Researcher: The target is ribonuclease VapC4 from Methanococcales.

Target sequence: MYKIVPDTNFLIYVFKHKINFDYEIERALNTKFEIVILSPIKEELERLLKSRDLKGKEKLAVNLALAKIKNYKLVDYTANYADEAILNYAKENENVIVATNDKELKEKLMENNIPVMVVRQKKYFEIFGMV

Starting minibinder: MSAQDRRDYRAFIREAKQDIREAKARIPIVRRLYRNADGEGQRAYGEEHGNLVRTVVGSKEYIALTRGLLA

Predicted structure:
């Protein structure tokens, strides 16, 4: 029923801190959902993995994210930027919850009455807005 | 995959295994404290027990995922 749309940094944070993504969404939402990966998000993860600056736990988190998102629904979405893709997808579709801790993106989503899921204390998710 | 990447991934697995061992050792203690506590203590130990179980389940999943990267 609900579509959970994470941004890139949300995914990296989840896997870096060993958060059980599916479990914490179920706990926070308590209804049916599917995780939707927009193609610009997958592409950003792939680009990060090729970066010479990505090392250690961050590199592991990106690799874990890429491995895990193979189990999620991929939606091809054409946009110049990932934040633009997320915002536009959420405006065009029903029952979207965006998972992000980015303050600017969160403000734009709330202005458009799109619920926002945030990760707190390296441990759990909280939803802001009406679901 | 670089030799450093393999060392980092194995260290991540060791950390997750340690987290499981510590949580599994604490669980029976928390269950006993829960049984013997009053209402406020039971809420606190019940919450701790839930967190410990989540640690075990989540850490096992991360071990499996990370082993897949090493294969």
């Amino acid at each position: 029923m609900y579509k959970i749309v994470p941004d890139t940094n949300f995914l990296i944070y989840v896997f870096k801190h060993k958060i059980n993504f599916d479990y914490e969404i179920e706990r926070a939402l308590n209804t049916k959902f599917e995780i939707v990966i927009l193609s610009p998000i997958k592409e950003e993860l792939e680009r990060l993995l090729k970066s010479r600056d990505l090392k250690g736990k961050e590199k592991l988190a990106v690799n874990l994210a890429l491995a895990k998102i193979k189990n999620y629904k991929l939606v091809d979405y054409t946009a110049n930027y990932a934040d633009e893709a997320i915002l536009n997808y959420a405006k065009e579709n029903e029952n979207v919850i965006v998972a992000t801790n980015d303050k600017e993106l969160k403000e734009k989503l709330m202005e458009n009455n799109i619920p926002v899921m945030v990760v707190r204390q390296k441990k759990y998710f909280e939803i802001f807005g009406m679901v | 995959m670089s030799a450093q990447d393999r060392r980092d991934y194995r260290a991540f697995i060791r950390e997750a295994k340690q987290d499981i061992r510590e949580a599994k050792a604490r669980i029976p203690i928390v269950r006993r404290l829960y049984r013997n506590a009053d209402g406020e203590g039971q809420r606190a130990y019940g919450e701790e027990h839930g967190n410990l179980v989540r640690t075990v389940v989540g850490s096992k999943e991360y071990i499996a995922l990370t082993r897949g990267l090493l294969a």

Modeller: Every structure here is modelled, and every verdict on binding is a prediction from that model rather than a measurement.

Researcher: What do D19E, G50A and V57P do together in the binder?

Modeller: They are predicted to strengthen binding, so this design becomes the parent, the best so far. On binder helix 1, Asp19 only grazes target Lys18, while the longer Glu19 forms a salt bridge with it. On helix 2, Ala50 gains slight contact with target Tyr23, and Pro57 loses valine's slight contact with target Asn20. The salt bridge may explain the gain, but it is not tested alone.

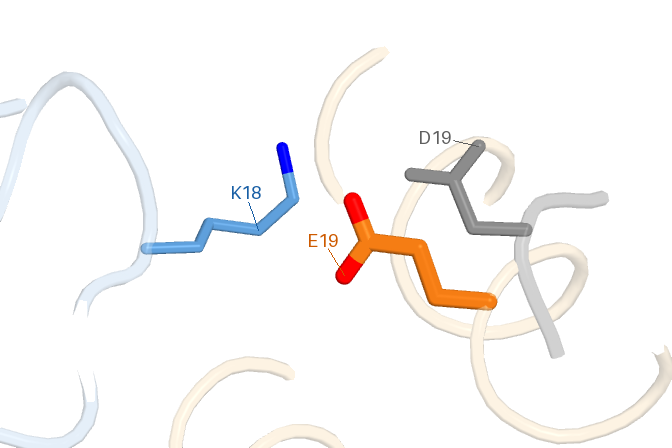
D19E beside target Lys18, with the old side chain gray, the new one orange and target residues blue. Dashes in these pictures mark polar contacts in a single prediction; a bond that most other predictions lack is treated as absent in the text.

Researcher: What about E61G, in helix 2?

Modeller: Predicted binding is about the same, and the parent stays. Glycine gives up the salt bridge to target Lys68, while binder Leu65 gains contact with target Leu64 and Ala67, which may compensate.

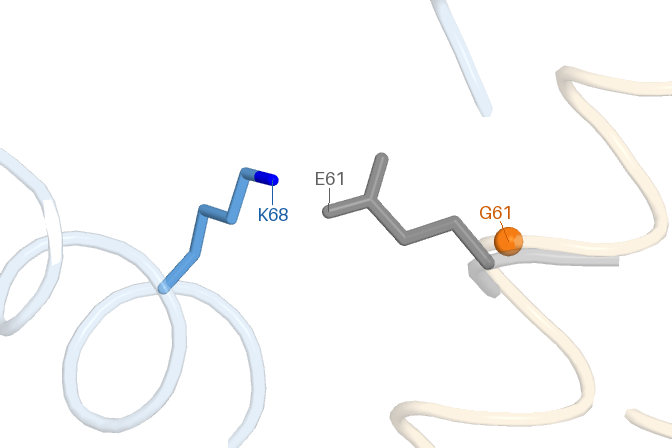
E61G beside target Lys68.

Researcher: And E47Q, on the same helix?

Modeller: It ties with the parent in silico and is not kept. The salt bridge to target Arg27 fades to a glancing contact with neutral glutamine, suggesting that this charge pair adds little.

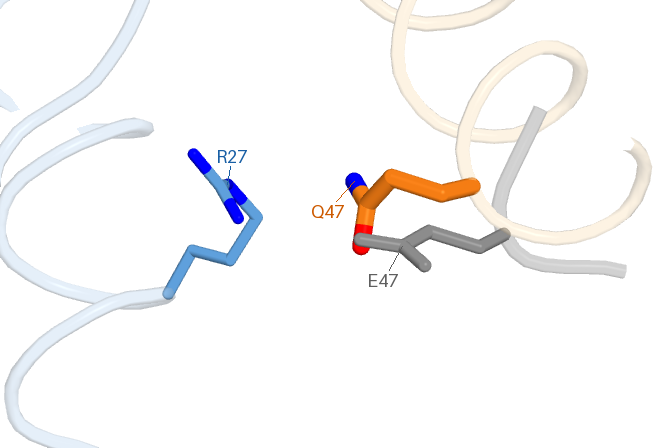
E47Q beside target Arg27.

Researcher: How does Y62L fare in helix 2?

Modeller: It is expected to reduce affinity, so tyrosine stays. Binder Tyr62 hydrogen-bonds to the target backbone at Val14 and Ile19 and nestles among Phe15, Lys18, Ile19 and Leu64. Leucine, lacking the ring and hydroxyl, keeps only Phe15 and Lys18. New contacts elsewhere apparently cannot make up the loss in this pose.

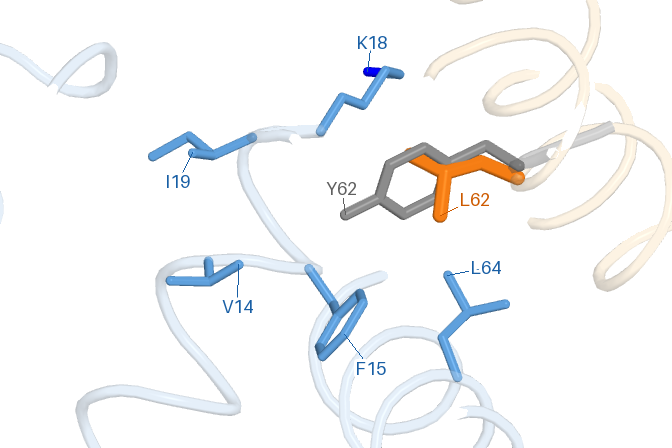
Y62L among target Val14, Phe15, Lys18, Ile19 and Leu64.

Researcher: What does Y9I do in helix 1?

Modeller: It is level by the score and is set aside. Binder Tyr9 rests against target Leu60 and hydrogen-bonds to Asn63, whereas isoleucine only skims Leu60. Meanwhile, target Leu64 trades binder Tyr62 for Leu65. The tyrosine at position 9 seems dispensable here.

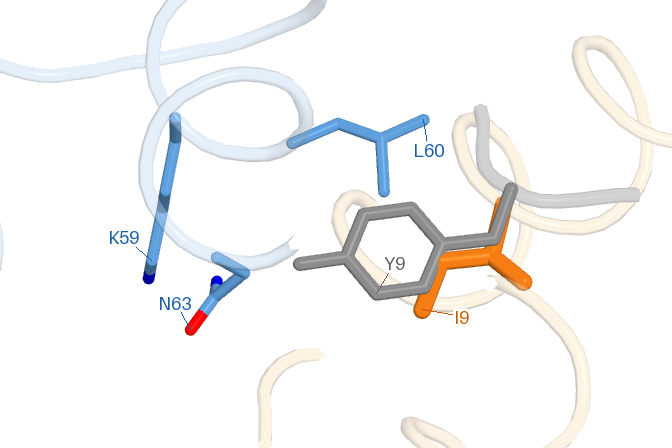
Y9I near target Lys59, Leu60 and Asn63.

Researcher: And A16W, further along that helix?

Modeller: Expected affinity hardly moves, so the parent stands. Tryptophan keeps alanine's contact with target Lys18 and adds Leu60, but the pose shifts. Binder Phe12 moves from target Lys18 and Leu64 to Gly56 and Lys57, and one salt bridge is exchanged for another. The bulk seems to rearrange the interface without improving it.

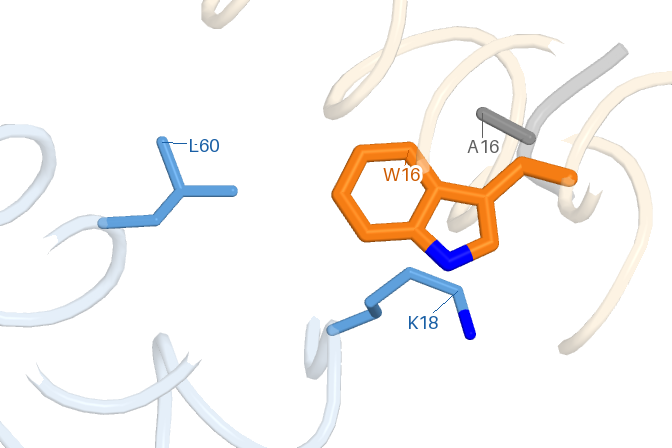
A16W beside target Lys18 and Leu60.

Researcher: What comes of A50Y?

Modeller: It is predicted to leave binding much the same, and alanine stays. Tyrosine turns a faint contact with target Tyr23 into real packing, so the contacts do not explain the lack of gain.

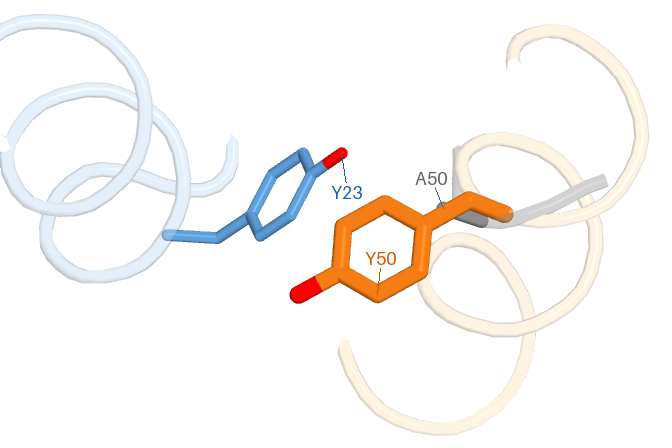
A50Y beside target Tyr23.

Researcher: This round combines A23D, Q42R and N51D. What happens?

Modeller: The set matches the parent in silico and is not carried forward. Binder positions 23 and 42 have no stable target contact before or after. Asn51, on binder helix 2, hydrogen-bonds to target Tyr23 and Arg27, and aspartate keeps only the Tyr23 bond. A new backbone hydrogen bond between binder Arg54 and target Asn20 may offset that.

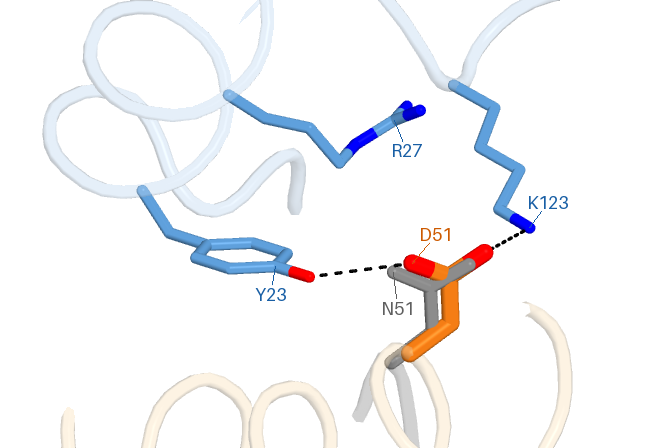
N51D near target Tyr23, Arg27 and Lys123.

Researcher: How about F12S, in helix 1?

Modeller: It is expected to enhance affinity greatly and becomes the parent. Binder Phe12 lies against target Lys18, Leu60 and Leu64, while serine only brushes Lys57 and Leu60. The pose shifts, bringing binder Glu19, Asn51 and Arg54 against target Lys18, Lys123 and Glu24, respectively. Arg54 leaves target Tyr23, and binder Tyr62 loses its hydrogen bond to target Val14 and its contact with Phe15. Removing the bulky ring may let the helices settle better, though the contacts alone do not account for so large a gain.

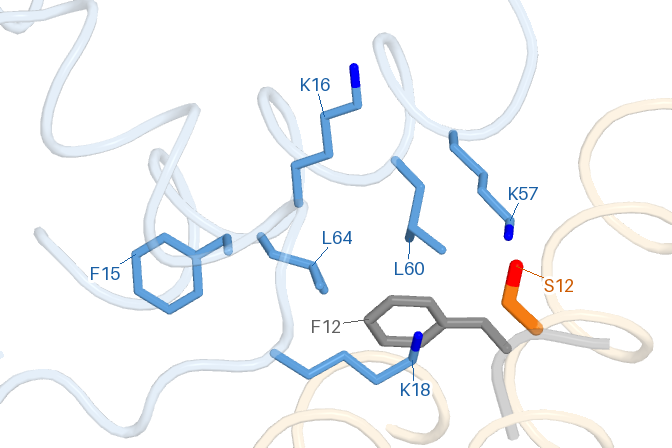
F12S among target Phe15, Lys18, Lys57, Leu60 and Leu64.

Researcher: What do R54L, S59D and L69A do, all in helix 2?

Modeller: They are predicted to weaken binding sharply and are dropped. Leu54 contacts target Glu24, Arg27, Lys123 and Tyr124 but cannot make arginine's salt bridge to Glu24. Ala69 no longer reaches target Asn63 and Leu64, and position 59 stays marginal to target Lys18. The lost charge pair and hydrophobic contact are both plausible causes, which this round cannot separate.

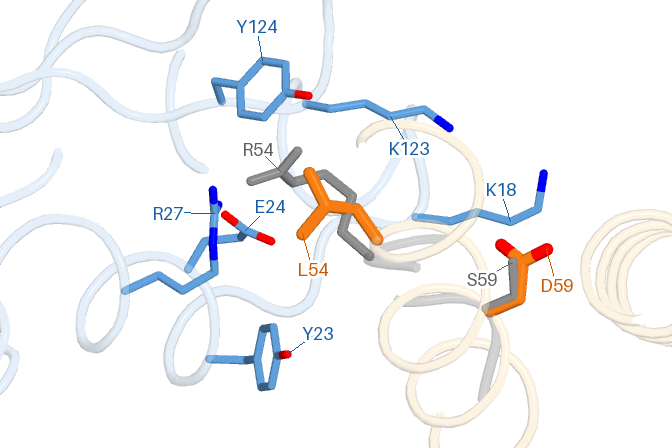
R54L and S59D with target Lys18, Glu24, Arg27, Lys123 and Tyr124.

Researcher: And Y62L on the current parent?

Modeller: This time it is about even by the score, and the parent stays. Leucine keeps tyrosine's contacts with target Lys18 and Leu64, though both it and binder Thr66 lose target Leu60. In this pose Tyr62 already lacks its hydrogen bonds to the target backbone, which may be why the same substitution now costs so little.

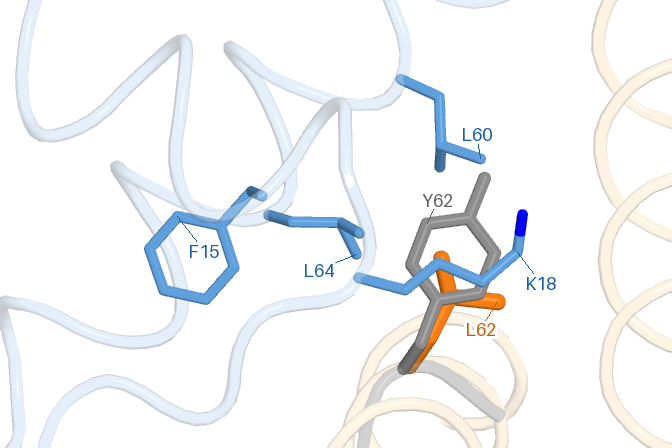
Y62L among target Phe15, Lys18, Leu60 and Leu64.

Researcher: What about L65F, a helical turn further on?

Modeller: It underperforms in silico, so leucine stays. Binder Leu65 sits against target Phe15 and Lys68. Phenylalanine keeps Lys68 but trades Phe15 for Ala67, and the backbone hydrogen bond between binder Pro57 and target Asn20 disappears. The larger, flat side chain probably fits this spot less well.

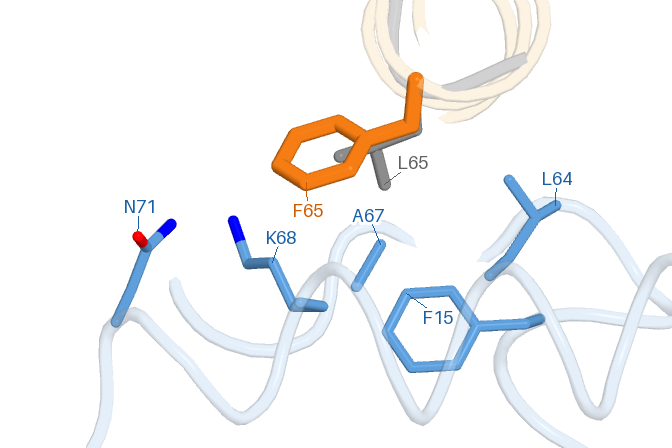
L65F near target Phe15, Leu64, Ala67 and Lys68.

Researcher: P57V restores the starting residue. How does it fare?

Modeller: It is expected to help and becomes the parent. Proline contacts target Tyr23 and has a backbone hydrogen bond with Asn20. Valine lies against both without that bond, and binder Arg54 gains target Tyr124. Valine also restores the backbone NH that a helix uses, which may contribute. The earlier trio containing V57P may have advanced despite its proline, although the pose has since changed.

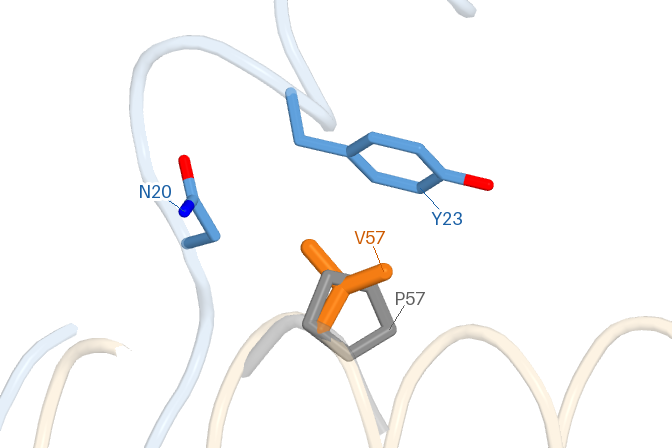
P57V beside target Asn20 and Tyr23.

Researcher: What follows from E19I, G58Y and Y62D?

Modeller: The combination is far inferior by the score and is discarded. Ile19 loses the salt bridge to target Lys18, while Asp62 forms one but gives up tyrosine's packing, including target Leu60 and Leu64. Tyr58 presses against target Lys18, Ile19 and Asn20, which glycine only grazes, and hydrogen-bonds to the Ile19 backbone. The pose shifts, and binder Glu15 loses its bridges to target Lys18 and Lys57. Crowding, lost charge pairs and a charge beside hydrophobic residues could all contribute.

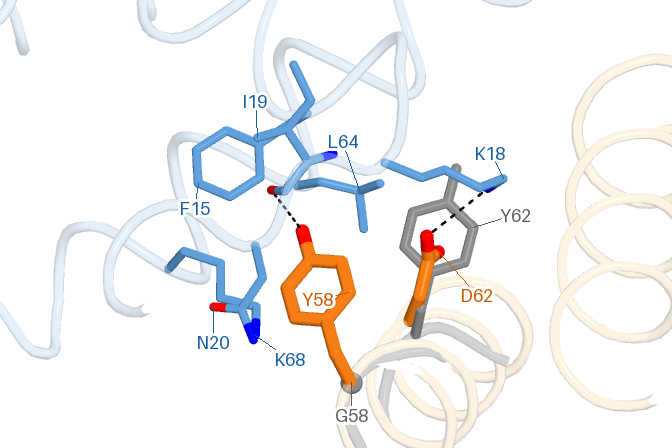
G58Y and Y62D near target Phe15, Lys18, Ile19, Asn20 and Leu64, with the old binder laid onto the new pose.

Researcher: And R54N alone?

Modeller: It is expected to hurt, so arginine stays. Asparagine hydrogen-bonds to target Glu24 but loses the salt bridge and the packing against Glu24, Lys123 and Tyr124. A new hydrogen bond from binder Thr55 to target Lys123 apparently falls short. Arginine's charge and reach seem worth its closeness to the target's positive Arg27.

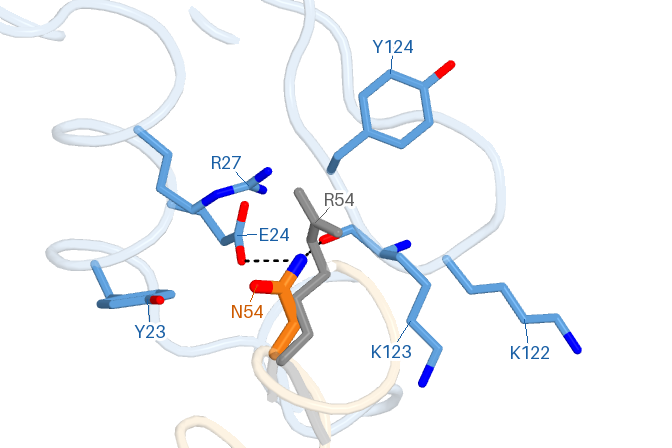
R54N among target Glu24, Arg27, Lys123 and Tyr124.

Researcher: How do D5K, Y9S and E47S do together?

Modeller: They are predicted to weaken binding and are not kept. Early in helix 1, Lys5 loses aspartate's packing and salt bridge with target Lys59. Ser9 loses the hydrogen bond to target Asn63 and scarcely reaches Leu60, which binder Tyr62 and Thr66 also leave. Position 47 has no lasting contact either way. Since Y9I is tolerated on an earlier parent, the charge reversal is a suspect, but serine's small size may matter too.

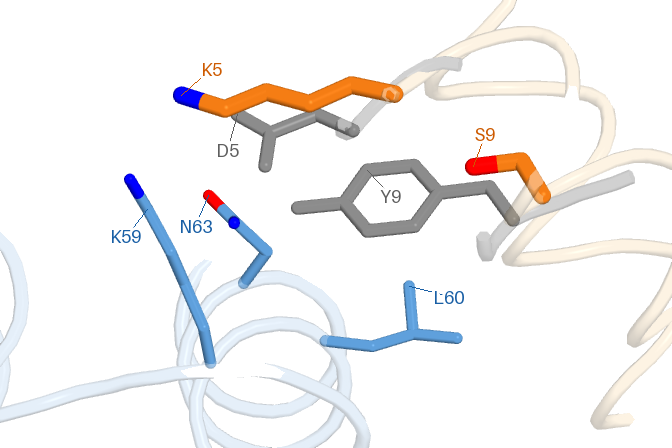
Y9S and D5K near target Lys59, Leu60 and Asn63.

Researcher: What does E47D do?

Modeller: Predicted affinity is essentially unchanged, and the parent stays. Neither acid holds a target contact, and binder Arg54 loses target Tyr124 at no evident cost.

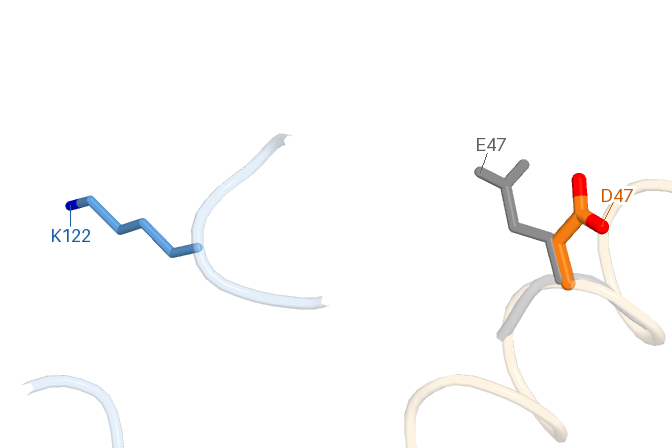
E47D with target Lys122.

Researcher: Which design is best overall?

Modeller: The parent from the P57V round, which far outperforms the start in silico. It carries F12S, D19E and G50A.

Its sequence: MSAQDRRDYRASIREAKQEIREAKARIPIVRRLYRNADGEGQRAYGEEHANLVRTVVGSKEYIALTRGLLA

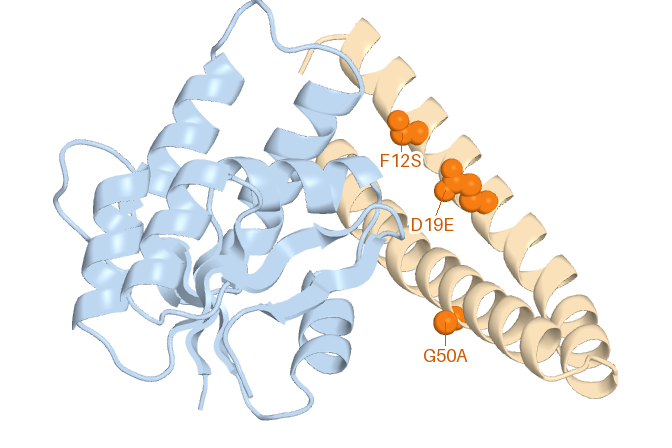
The whole final complex, with the target pale blue, the binder pale orange and side chains that differ from the start as orange spheres.

Researcher: What does this target want from a binder?

Modeller: On helix 1, the predictions favor acids facing the target's lysines: Asp5 for Lys59, Glu15 for Lys18 and Lys57, and Glu19 for Lys18, though none is tested alone. At binder position 12 they strongly favor small serine over phenylalanine.

On helix 2, they favor a long, positive Arg54 against target Glu24, valine over proline at 57 against target Asn20 and Tyr23, and leucine over phenylalanine at 65 against target Phe15. Binder Tyr62, Thr66 and Leu69 cover the target's hydrophobic Leu60 and Leu64, with leucine tolerated at 62 in the final pose. Substitutions at binder positions 47 and 61, and a larger residue at 16 or 50, make little predicted difference.

The predictions argue against shortening binder Arg54, and against combinations that remove helix 1's acids or strip the hydrophobic cover. They also favor judging each substitution in its current pose, since extra contact alone does not reliably improve modelled binding.